Side-chain edits in a minibinder against a GCN5-related N-acetyltransferase

The target was a GCN5-related N-acetyltransferase from Nostocaceae: MIIREANLDDTSAIAKVHIEAWRTTYQKIMPDEFLANLSYEEREQRWVKILSNQADDAFTYVVEDEIGQIVGFASGGKERNSDRLNSGEVYAIYILKHYQGQGLGSRLISTIAARLYQFGMVSMLVWVLADNPACRFYQRLGGERVEQKQEEIGGVQLIEVAYFWQDIAVLLVV

The starting design was an 81-residue helical minibinder: SEAERQAERERLQREIARVRAQINQLFEEYLNIEDDLKFNGGSDPEKKAQAKAQLADIFRQYPELKAELDELQRQLAEVNR

The target site combined a nonpolar patch (W22, Y26, M30, P31, F34), a pocket lined by H18, W47, I50 and A92, a charged helical face (E42, R43, R46), and a strand and loop running from E151 to G155. The binder's first helix laid F27, Y30 and L31 on the patch, D35 and D36 by the arginines, and F39 in the pocket, while its second helix met the strand and loop through F59 and Y62. All structures and outcomes were computed, with no experimental support. Each design was made from, and compared with, the best so far, called the reference.

For N24F/Y30A/P63G, the predicted effect on binding was unfavorable. Binder F24 kept the contact with target F34, and position 63 had no lasting contact either way. Alanine at 30, however, gave up the tyrosine's packing against target Y26, M30 and I153. This lost surface was a plausible cause, although glycine could also have loosened the second helix.

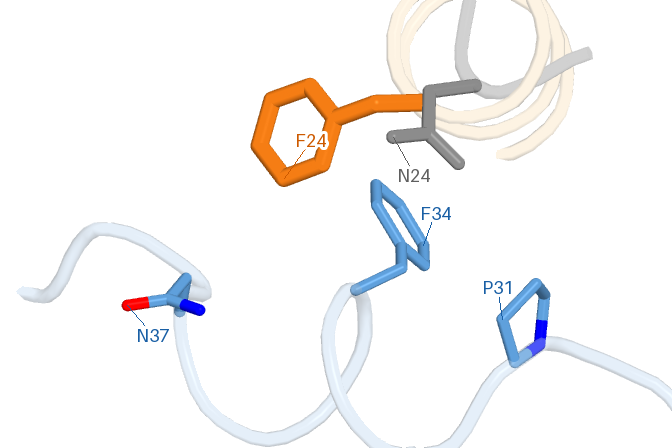
N24F is shown near target P31, F34 and N37, with the old side chain gray, the new one orange and target residues blue. Only one of the repeated predictions is pictured each time, with dashes for its possible hydrogen bonds; only those that persist from model to model count as bonds in the text.

In this binder, D35M boosted predicted binding and gave a new reference. The aspartate had formed salt bridges with target R43 and R46, whereas methionine nestled among target H18, W22, R46, W47 and I50. A flexible nonpolar chain probably suited these largely aromatic surroundings better than a carboxylate, which is costly to bury. Target R43 found new partners in binder E28 and N32.

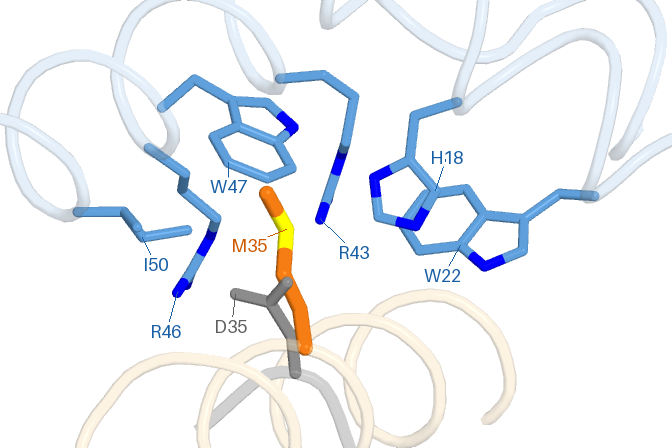
D35M is shown among target H18, W22, R43, R46, W47 and I50.

The design L31S/N32E brought a large loss of predicted affinity, and no reliable bound arrangement emerged. Binder L31 had rested against target W22, Y26, M30, F34 and L38, while N32 had hydrogen-bonded to target R43 and R46. Serine was probably a poor fit for the nonpolar patch, and any attraction between glutamate and the arginines did not rescue the pair.

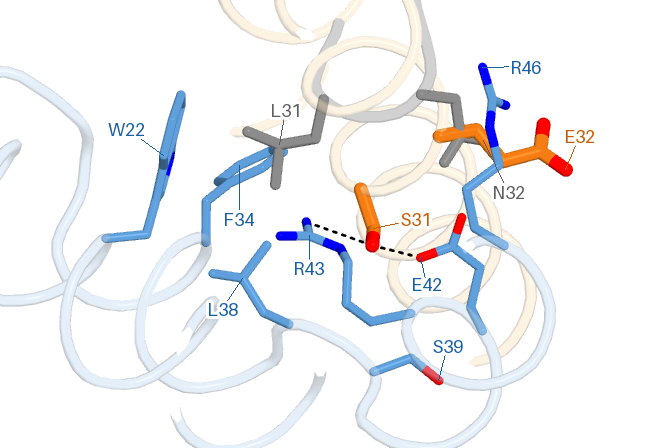
L31S/N32E is shown with target W22, F34, L38, E42, R43 and R46.

With F27L/E28L made, binding was expected to be better, and both edits were carried forward. Binder L27 retained the ring's contacts with target M30, P31 and F34, so an aromatic group seemed unnecessary there. Binder L28 stayed against target F34, shedding both a salt bridge to target R43 and a possible repulsion from target E42. Neither edit could be credited alone.

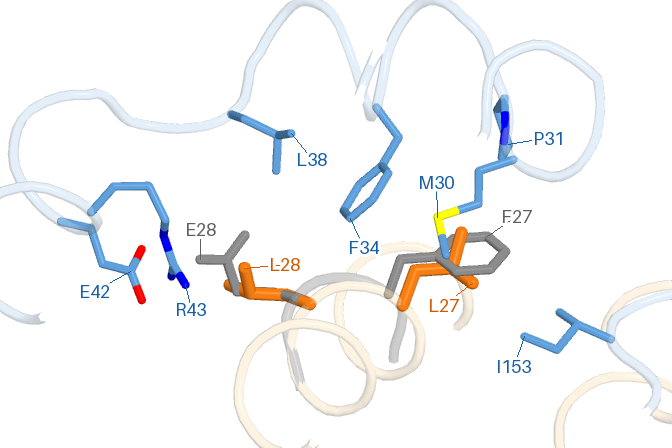
F27L/E28L is shown with target M30, P31, F34, E42 and R43.

When N24F/Y62H was introduced into the reference, modelled binding declined sharply. The binder shifted, and its F24 took over target M30, P31 and F34 as its L27 lost them. On the second helix, histidine only grazed target G154 and G155, where tyrosine had packed against I153 and G154. The new ring may have competed with binder L27 just as the second helix lost support.

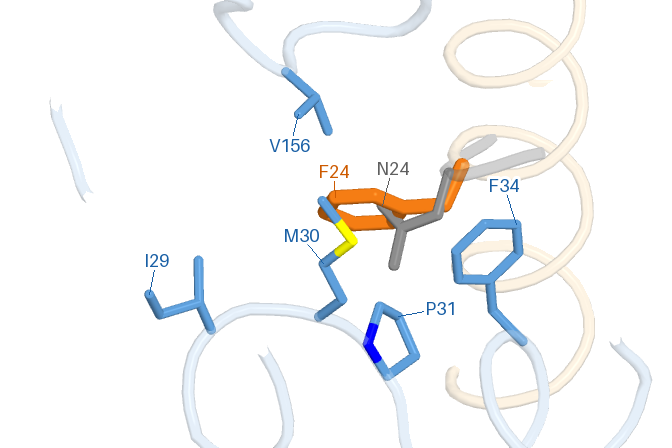
N24F is shown near target I29, M30, P31, F34 and V156, with the old binder laid onto the new pose.

The computed verdict on L27M/L31G was strongly unfavorable, and the binder could not be placed with confidence. Both leucines had covered the target's nonpolar patch. Methionine preserved that character at 27, so suspicion fell more on glycine, which removed the side chain facing target W22 and Y26 and tends to destabilize helices.

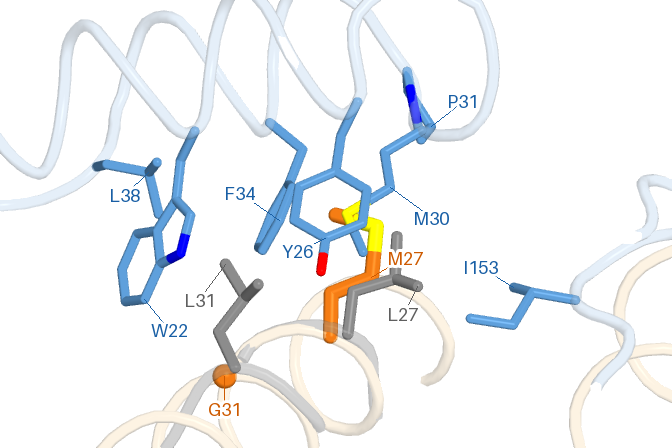
L27M/L31G is shown on the earlier design's pose, near target W22, Y26, M30, P31 and F34.

L28F/Y30M/N32W greatly reduced predicted binding and left no dependable pose. In the reference, binder L28 had met target F34, Y30 had met target Y26, M30 and I153, and N32 had hydrogen-bonded to the target arginines. Added bulk at 28 and 32, the missing ring at 30 or lost polar bonds could each have contributed.

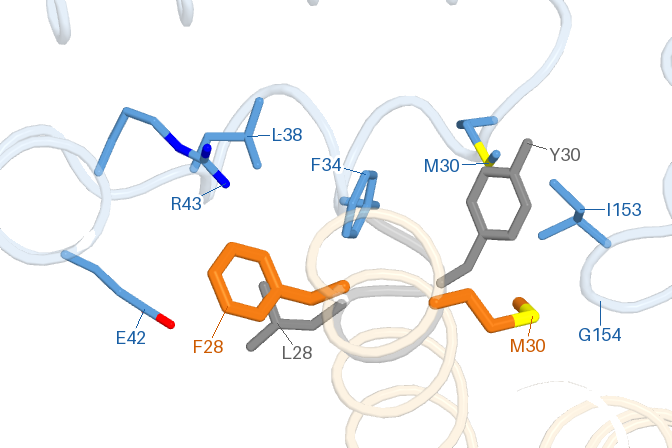
Y30M and L28F are shown with target M30, F34, L38, E42, R43 and I153.

The design L27M/Y30F/N32F showed a steep loss of predicted affinity, with its placement unresolved. The edits at 27 and 30, both facing target M30, were chemically conservative. Phenylalanine at 32 could not reproduce the amide's hydrogen bonds to target R43 and R46. Together with the tryptophan design, this suggested that large rings suited position 32 poorly, though neither was tested alone.

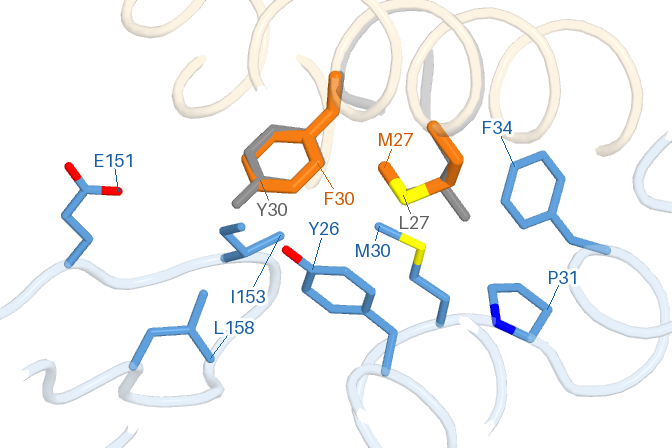
Y30F and L27M are shown with target Y26, M30, P31, F34 and I153.

With N40S made, predicted binding was comparable, and the reference was retained. This asparagine, in the binder's connecting loop, had only brushed target I50, and serine made no persistent contact. Some packing changed elsewhere, but the position itself appeared to contribute little.

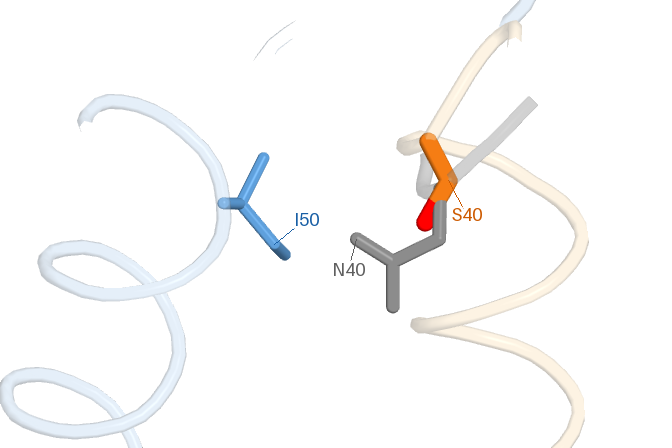
N40S is shown beside target I50.

When L27A/F39G was introduced, modelled binding fell steeply and no convincing complex was found. Binder F39 had filled the pocket formed by target H18, W47, I50, S75, Y91 and A92, and L27 had covered target M30, P31 and F34. Truncating both probably removed anchors from separate parts of the first helix.

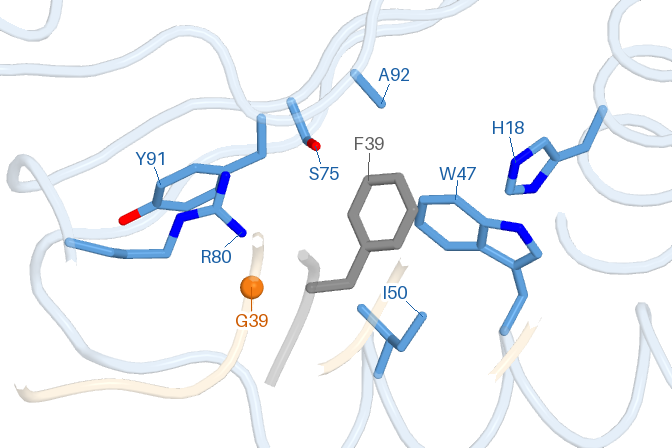
F39G is shown among target H18, W47, I50, S75, Y91 and A92.

For E34M/D36S/F59A, the predicted verdict was strongly unfavorable. Serine at 36 lost the salt bridge to target R46, and alanine at 59 no longer reached target E151 and I153. Binder M34 offered only a glancing contact with target E151. Either loss could have mattered, and binder Y30 also came away from target Y26.

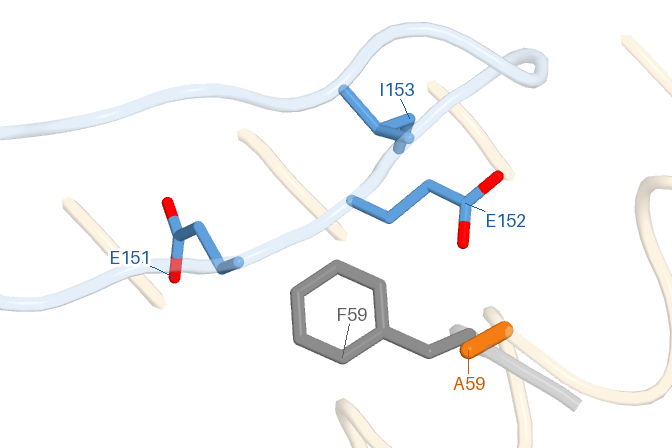
F59A is shown beside target E151, E152 and I153.

L28E/N40S/F59L boosted predicted binding, and all three edits entered the reference. The restored binder E28 regained its salt bridge to target R43, while L59 kept the packing against target E151 and I153. Hydrogen bonds appeared from binder K52 to target N81 and from binder Y62 to the backbone of target I29. Since N40S alone had been neutral, the gain more plausibly involved the other edits, perhaps through better seating of the second helix.

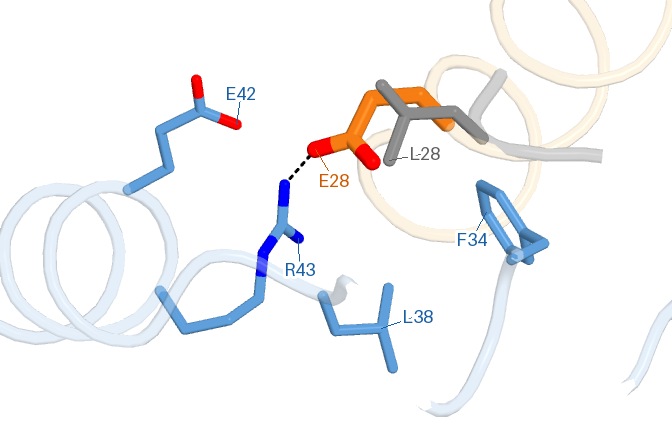
L28E is shown with target F34, L38, E42 and R43.

The single edit L31F gave a large loss of predicted affinity. The ring kept leucine's contacts with target W22, Y26 and F34 and added M30 and L38. However, binder Y30 lost target Y26, and binder Y62 and K66 lost their hydrogen bonds to the target backbone. Phenylalanine was probably too bulky here, gaining local contact at the expense of the wider fit.

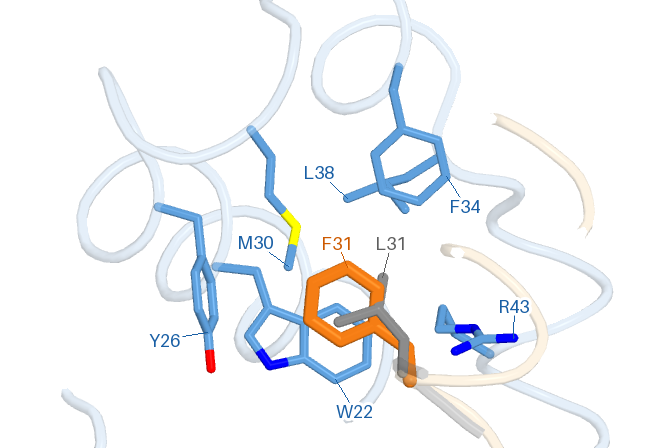
L31F is shown among target W22, Y26, M30, F34 and L38.

With E28R/Y62N made, binding was expected to be far poorer. Arginine gave up the salt bridge to target R43. Asparagine exchanged the tyrosine's hydrogen bond to target I29 for bonds to target E152 and G154. The binder moved, drawing its L27 off target M30 and P31 and its Y30 off target Y26. The new polar bonds apparently did not compensate for this disturbed packing.

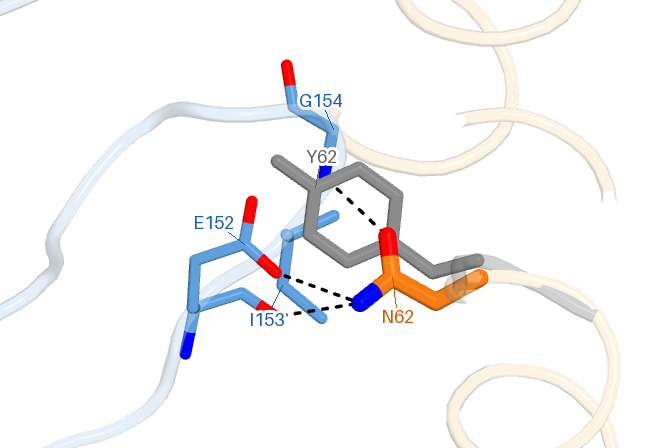
Y62N is shown near target E152, I153 and G154, with the old binder laid onto the new pose.

When K38M/K66R was introduced into the reference, modelled binding declined. Binder M38 kept its backbone hydrogen bond to target R80 but traded the bond to target Y94 for packing against Y91 and A92. Binder R66 merely skimmed target I29, whereas lysine had bonded to the backbone of target G154. The lysines' polar contacts may have been worth more than the added packing.

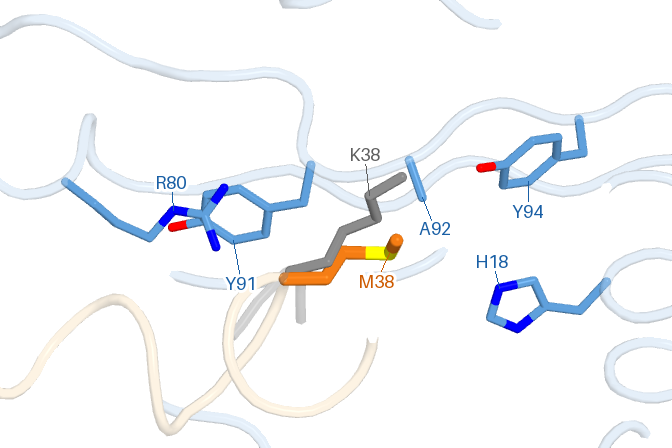
K38M is shown with target H18, R80, Y91, A92 and Y94.

The computed verdict on G42L was neutral, and the edit was not kept. The binder's loop glycine had scarcely reached target A55, and leucine found no stable partner, so its added nonpolar surface apparently went unused.

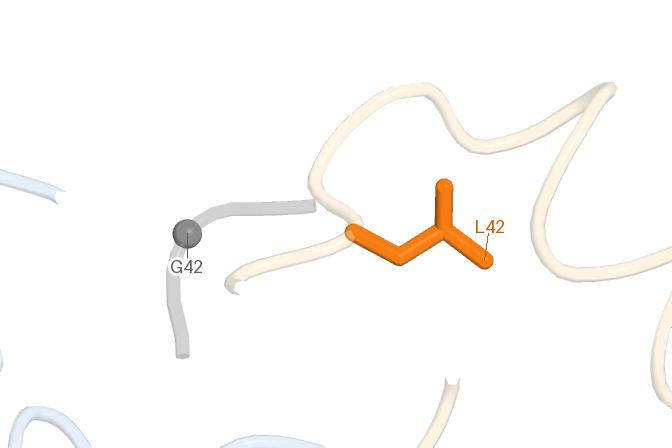
G42L is shown with the old binder laid onto the new pose and no target residue close enough to draw.

In this binder, E28R alone left predicted binding about the same, and the reference stood. Arginine replaced the salt bridge to target R43 with one to target E42 and lay against target F34. With both charges nearby, the position seemed able to accept either sign. This also pointed to Y62N, alone or in combination, as the source of the loss in E28R/Y62N.

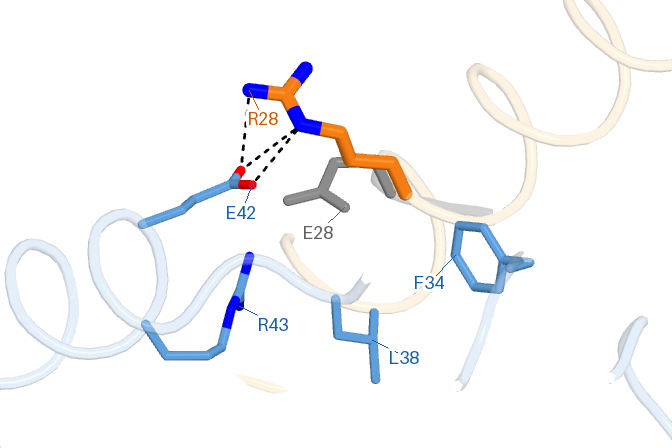
E28R is shown with target F34, L38, E42 and R43.

The best design overall carried F27L/D35M/N40S/F59L. Its interface was modelled with confidence, and its predicted binding was far better than that of the start.

Its sequence was: SEAERQAERERLQREIARVRAQINQLLEEYLNIEMDLKFSGGSDPEKKAQAKAQLADILRQYPELKAELDELQRQLAEVNR

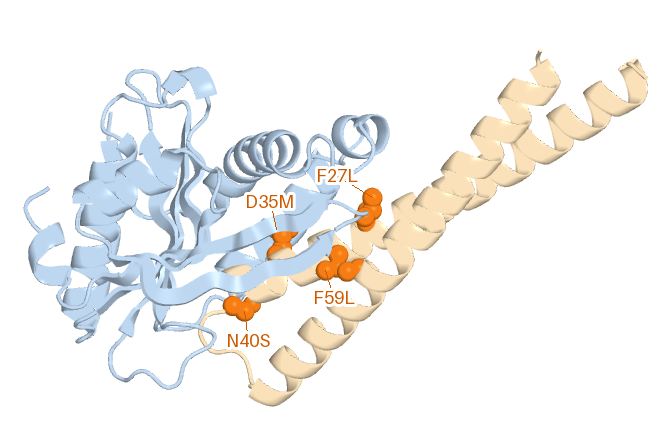
The final complex is shown with the target pale blue, the binder pale orange and the side chains of F27L/D35M/N40S/F59L as orange spheres.

The predictions favored a first helix with well-fitted nonpolar side chains: methionine at 35 against target W22 and W47, leucines at 27 and 31 on the patch around target F34, tyrosine at 30 against target Y26 and M30, and phenylalanine at 39 in the pocket. On the second helix, they favored leucine at 59 against the target strand and tyrosine at 62 bridging to target I29. Single edits supported the choices at 31 and 35, while the others rested on combined edits.

Around this core, the predictions favored keeping binder N32 and D36 beside the target arginines, and binder K38 and K66 as hydrogen-bond donors. Position 28 accepted either charge, and loop positions 40 and 42 tolerated the edits tried. The changes to avoid, judged mostly from combinations, were shrinking or enlarging binder L31, truncating Y30, F39 or position 59, replacing Y62 with a smaller polar residue, and placing large rings at 24 or 32.